# Designing a nanobody against a Pseudomonadota S8/S53 peptidase domain protein

The target is a peptidase S8/S53 domain-containing protein from Pseudomonadota.

Target sequence: MSVTVGIVDGGFGRVPATALQAGASFVTDGEGHVRREPATGRTLPHGEAVAALVLAAEPSAGLIDARVASPDHQPTPRAVATAIDWCVGEGARVINLSLGLLEDRAVLRDACDRAIARGVVLVAAAPARGTPVFPAAYPGVLSVSGDARCAMGQWSLLNRETAGRALYGCCPAGPDDARGGASMATARFTGIVARLLARFPCAGRNGLAEYLAACANWRGREYKGIAEIVS

Starting nanobody: QVQLVESGGGLVRTGGSLRLSCAASGSISNILAMKWYRQAPGLQREWIATIPIFSSANYASSVEGRFTGSRENEETVYLYLNNLEPEDTAVYYCEVLQLDRKRRYWGQGTQVTVSS

All structures and outcomes here are computed predictions, plausible but untested by experiment.

## 1. What do Leu32 to Tyr, Phe54 to Leu and Ser56 to Asp do for the binder?

The mutant is predicted to bind better and becomes the best design so far. In CDR1, Tyr32 keeps leucine's packing against target Phe200 and Tyr211, reaches Ala214 and Cys215, and hydrogen bonds to Glu210. A hydroxyl-tipped ring plausibly suits this greasy patch with its charged edge.

In CDR2, Leu54 still covers target Arg195, Leu196 and Arg199, adding contact with Tyr211 and a backbone hydrogen bond to Arg195. Asp56 gives up serine's hydrogen bonds to target Gln154 and Asn217, so not every replacement necessarily helps.

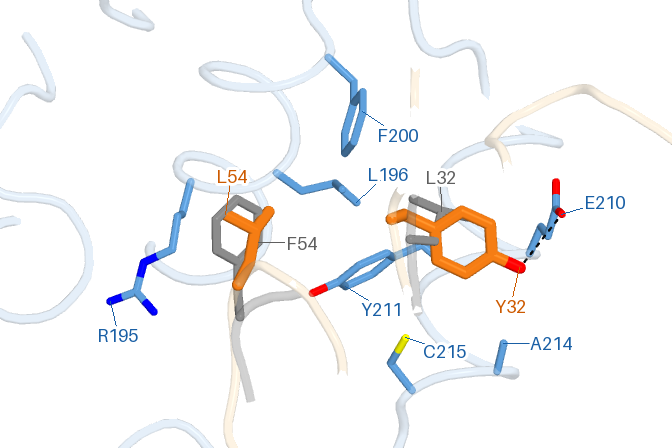
Leu32 to Tyr and Phe54 to Leu, with old side chains gray, new ones orange, and target residues including Arg195, Phe200 and Glu210 blue. In every panel, a dashed line is a polar contact in that particular model; the text follows the consensus of the predictions, so the two can differ.

## 2. What about Lys35 to Phe, Ile53 to Glu and Asp100 to Gln?

The modelled interaction gets much weaker. Phe35 meets target Ala214, and Glu53 trades packing against target Arg199 and Phe200 for a salt bridge to Arg199. However, Gln100 loses aspartate's hydrogen bonds to target Gly207 and Glu210, and binder Tyr32 loses its own to Glu210, which may outweigh the gains.

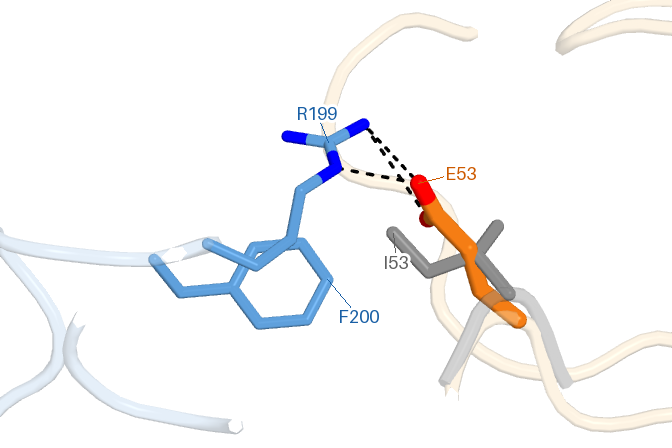
Ile53 to Glu beside target Arg199 and Phe200.

## 3. How do Ile31 to Leu, Leu97 to Lys and Gln98 to Ile fare?

This mutant badly underperforms the best design so far in silico. Position 31, previously peripheral, settles against target Phe200, Leu208 and Tyr211, while position 98 loses its faint contact. Lys97 forms a new salt bridge to target Glu210, and binder Tyr32 lets go of Glu210 and Tyr211. The lysine may be competing for tyrosine's partner.

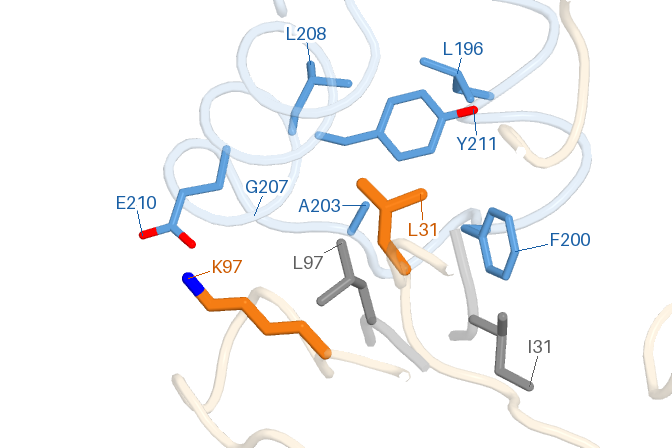
Ile31 to Leu and Leu97 to Lys near target Phe200, Glu210 and Tyr211, with the old binder overlaid on the new pose.

## 4. What follows from Lys35 to Glu, Leu54 to Thr and Leu99 to Gln?

A far weaker binder is expected, and the model cannot place it reliably. Leu54 had rested against the target helix around Leu196, and Leu99 against target Phe200 and Gly207. Polar side chains probably cover these surfaces poorly, though the charge reversal at 35 could also matter.

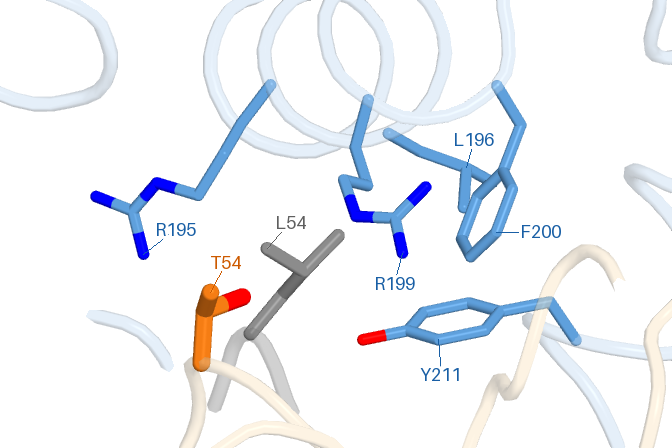
Leu54 to Thr, overlaid on the earlier pose, near target Arg195, Leu196 and Arg199.

## 5. What happens with Thr50 to Val, Pro52 to Leu and Leu54 to Phe?

Predicted binding is much worse. The binder shifts: positions 50 and 52 leave target Ala214 and Cys215 for Ile226, and binder Tyr32 also loses Ala214. Phe54 regains its starting contacts, without leucine's backbone hydrogen bond. Losing the rigid proline may reshape CDR2.

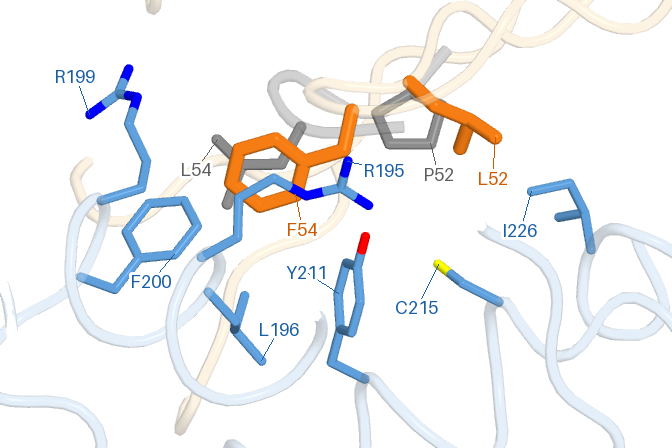
Leu54 to Phe and Pro52 to Leu with target Arg195, Cys215 and Ile226.

## 6. How does the binder take Tyr32 to Ile, Leu54 to Asp and Ala57 to Ile?

It underperforms by a wide margin in silico. Ile32 retains only target Phe200 and Tyr211, Asp54 pairs with target Arg195 but abandons Leu196, Arg199 and Tyr211, and Ile57 finds no steady partner. New framework contacts with the target's C-terminal tail apparently cannot repay the lost packing.

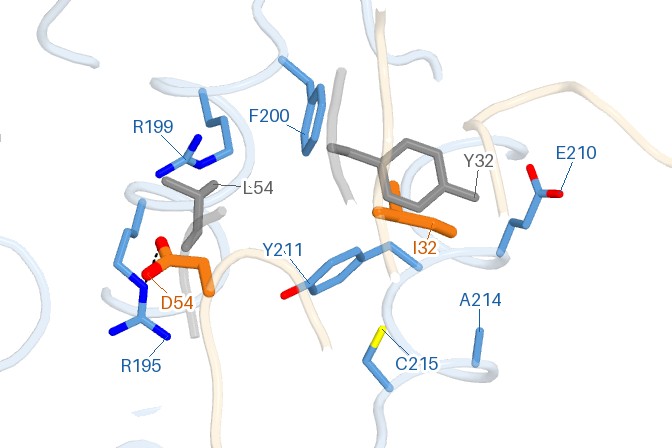
Tyr32 to Ile and Leu54 to Asp among target Arg195, Phe200 and Tyr211.

## 7. What about Ile31 to Leu, Asp100 to Leu and Arg104 to Glu?

The modelled interaction gets stronger, and all three replacements carry forward. In CDR3, Asp100 had held a negative charge near target Glu210. Leu100 removes it, keeps the backbone hydrogen bond to Glu210, and lies against target Asn206 and Gly207. Relieved repulsion is a likely explanation, since position 31 still only grazes the target and 104 has no lasting contact. Elsewhere, target Tyr211 gains a hydrogen bond from binder Ser55 and loses its packing with binder Leu54.

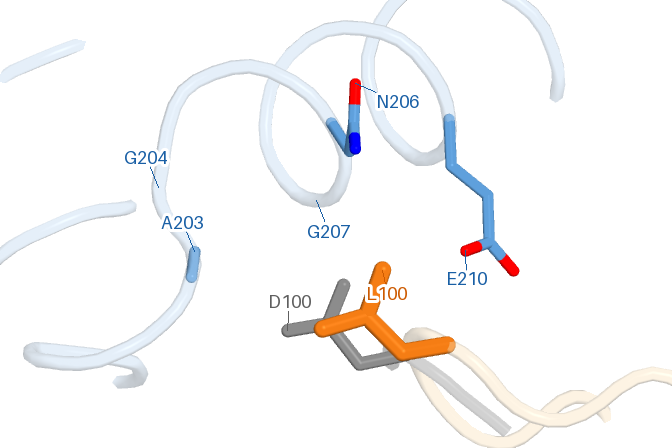
Asp100 to Leu beside target Asn206, Gly207 and Glu210.

## 8. Where do Asn58 to Thr, Leu99 to Phe and Leu100 to Ile lead?

The mutant is predicted to bind worse than mutant 7. Thr58 sits closer to target Asn217, and Phe99 exchanges target Glu210 for Tyr211. Ile100 loses leucine's contacts, while binder Ile53 comes off target Arg199 and Phe200. A bulkier ring beside a residue that branches near the backbone may seat CDR3 less well.

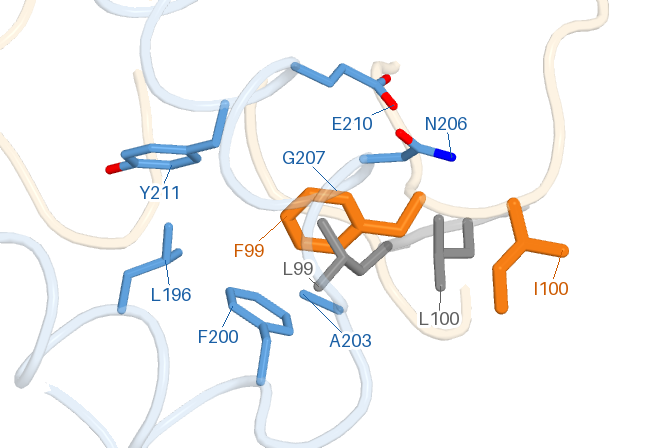
Leu99 to Phe and Leu100 to Ile near target Phe200, Gly207 and Glu210.

## 9. What comes of Ile53 to Phe, Ser55 to Asp and Asp56 to Ile?

This is expected to be a much weaker binder. Asp55 adds a salt bridge to target Arg195, and Ile56 a backbone hydrogen bond to target Asn217. Yet Phe53 loses isoleucine's hold on target Arg199 and Phe200, suggesting that this packing matters more than the added polar bonds.

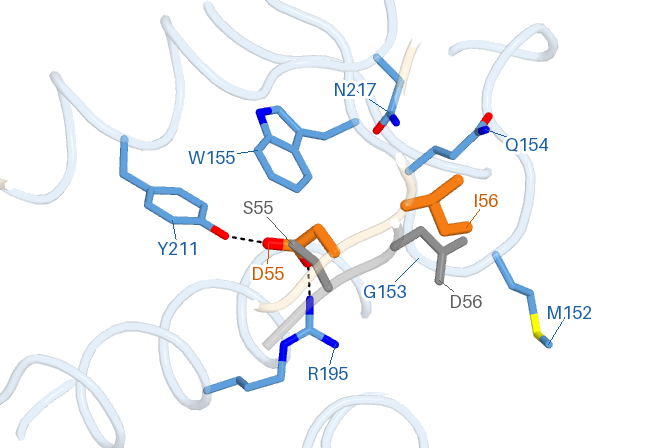
Ser55 to Asp and Asp56 to Ile with target Trp155, Arg195 and Asn217.

## 10. How do Asn30 to Tyr, Tyr32 to Trp and Arg101 to Ser perform?

They underperform heavily in silico, leaving no trustworthy pose. Positions 30 and 101 had little or no contact, so suspicion falls on Trp32, which is larger than tyrosine and lacks its hydroxyl for target Glu210.

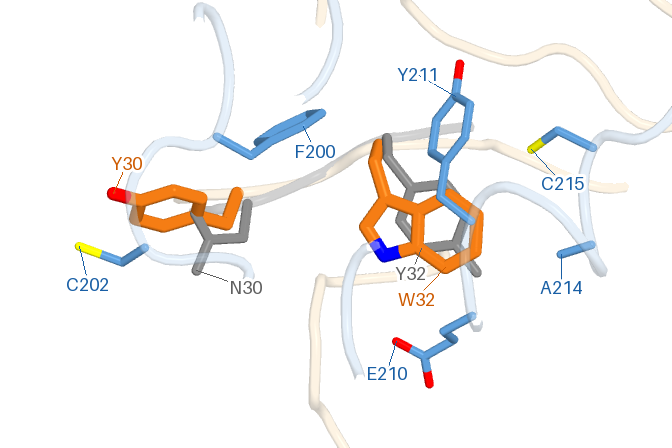
Tyr32 to Trp and Asn30 to Tyr near target Phe200, Glu210 and Tyr211.

## 11. What happens with Leu31 to Met, Pro52 to Trp and Asp56 to Gln?

The modelled interaction becomes far weaker, and its geometry is uncertain. Leu31 and Asp56 had only brushed the target, whereas Pro52 sat against target Cys215, where tryptophan may simply not fit.

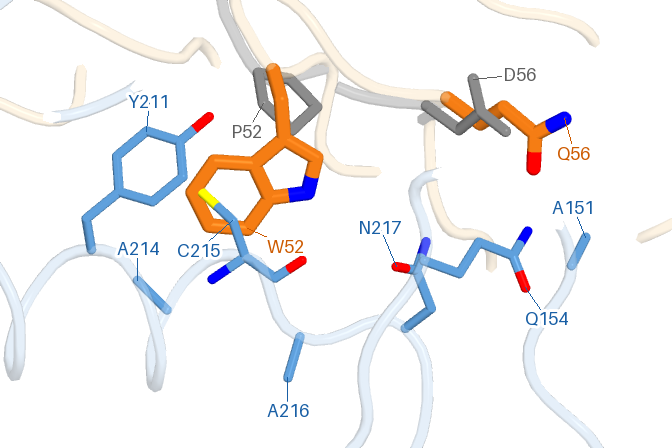
Pro52 to Trp and Asp56 to Gln, overlaid on the earlier pose, near target Gln154, Cys215 and Asn217.

## 12. What do Leu31 to Gly, Tyr32 to His and Leu100 to Val change?

The mutant is predicted to bind far worse, with no dependable placement. His32 and Val100 are smaller than the residues that had contacted target Glu210 and its neighbors, and glycine may loosen CDR1. Any of these could contribute.

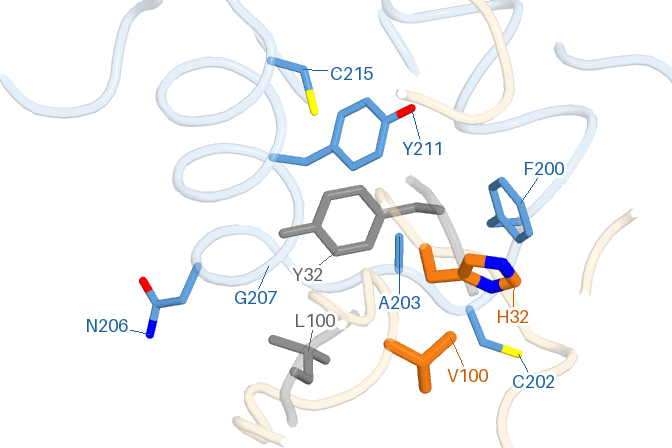
Tyr32 to His and Leu100 to Val beside target Phe200, Gly207 and Tyr211.

## 13. What if Tyr32 to His comes with Ile53 to Tyr and Gln98 to Glu?

Again a much weaker binder is expected, and the pose is unresolved. Two side chains that had leaned on target Phe200 change together, and Glu98 could bring an unwelcome negative charge near target Glu210.

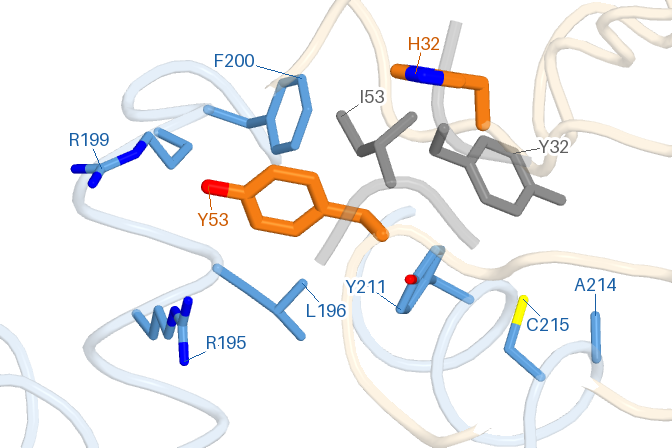
Tyr32 to His and Ile53 to Tyr near target Arg199, Phe200 and Tyr211.

## 14. How do Tyr32 to Gln, Pro52 to Ala and Asp56 to Ala fare?

In silico, the mutant greatly underperforms and finds no convincing position. Glutamine can hydrogen bond but probably cannot reproduce tyrosine's broad packing over target Phe200 and Tyr211, while Ala52 lacks proline's backbone constraint.

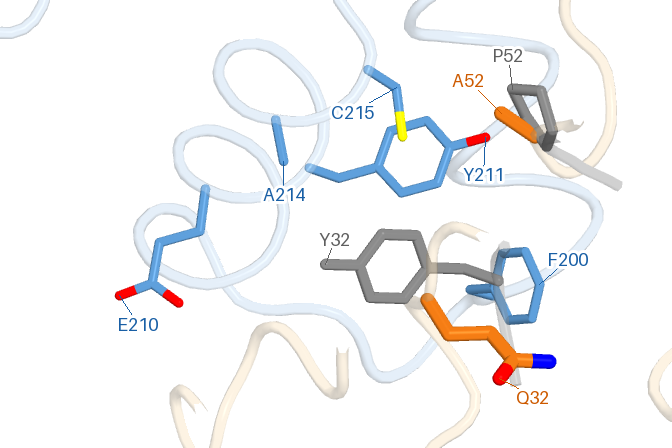
Tyr32 to Gln and Pro52 to Ala with target Glu210, Tyr211 and Cys215.

## 15. What follows from Tyr32 to Thr, Pro52 to Leu and Ile53 to Leu?

The modelled interaction weakens sharply, and no reliable contacts can be read. All three original residues had packed against target Phe200 or Cys215, and threonine is probably too short to span both as tyrosine does.

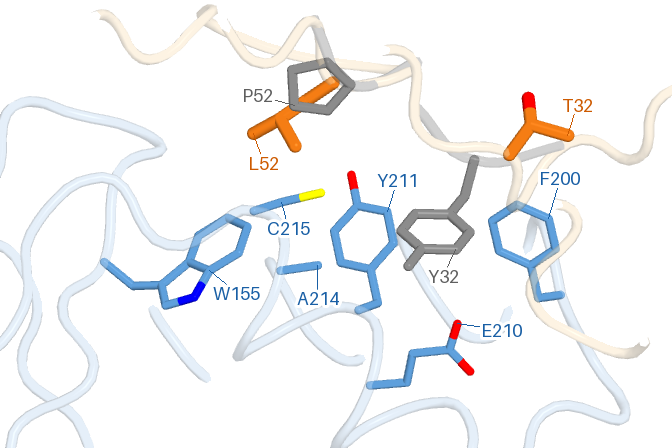
Tyr32 to Thr and Pro52 to Leu, overlaid on the earlier pose, near target Phe200 and Cys215.

## 16. What comes of Ile28 to Thr, Gln98 to Ile and Arg103 to Asn?

This mutant outperforms the best design so far in silico, and its replacements are kept. Positions 28 and 103 have no stable contact before or after, and 98 still just skims target Glu210. Binder Leu54 gains a backbone hydrogen bond to target Tyr211, but the replaced residues' own contacts do not explain the improvement.

Leu31 and Ile98 have now each appeared in an improved design, which points to Lys97 as the likely problem in mutant 3.

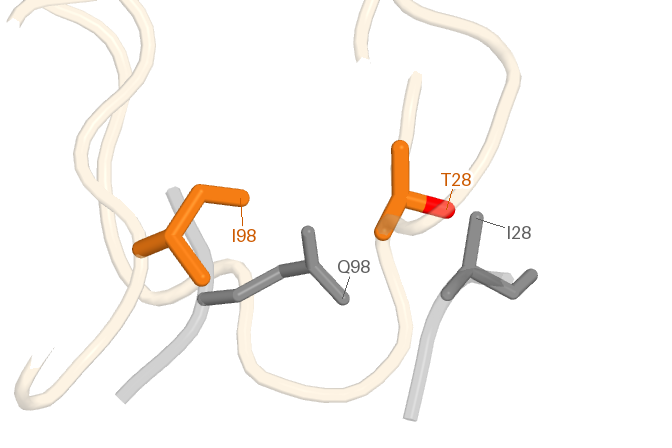
Gln98 to Ile and Ile28 to Thr, with no target residue near enough to draw.

## What does this target want from a binder?

Mutant 16 is the best overall. It combines the replacements from mutants 1, 7 and 16, and is predicted to bind far better than the start, with a confidently modelled interface.

Final sequence: QVQLVESGGGLVRTGGSLRLSCAASGSTSNLYAMKWYRQAPGLQREWIATIPILSDANYASSVEGRFTGSRENEETVYLYLNNLEPEDTAVYYCEVLILLRKNEYWGQGTQVTVSS

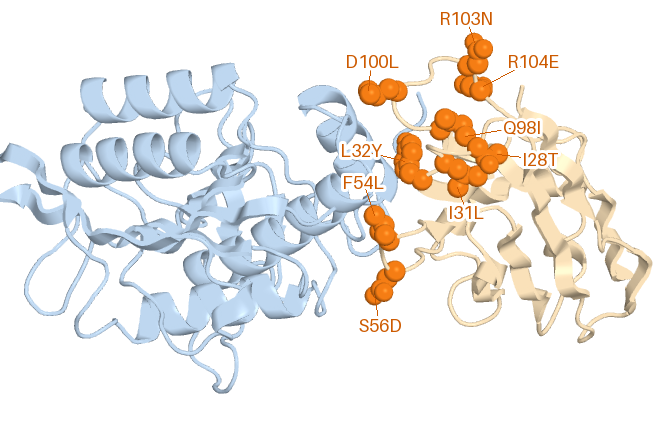
The whole final complex, with the target pale blue, the binder pale orange and side chains that differ from the start as orange spheres.

The predictions favor close nonpolar packing over the target helices around Phe200 and Tyr211. On the binder, that means tyrosine at 32, whose ring packs while its hydroxyl can reach target Glu210, and a compact, nonpolar run of Pro52, Ile53 and Leu54. Leucines at 99 and 100 cover the surface around target Gly207. Polar contacts complete the interface: binder Ser55, Asp56 and Glu74 pair with target Tyr211, Gln154 and Arg199, respectively.

The predictions argue against replacing binder Tyr32 or Pro52, putting aromatic rings at 53 or 99, leaving an acid near target Glu210, or gaining a salt bridge at the cost of packing. Because replacements always come in groups, each of these preferences remains an inference.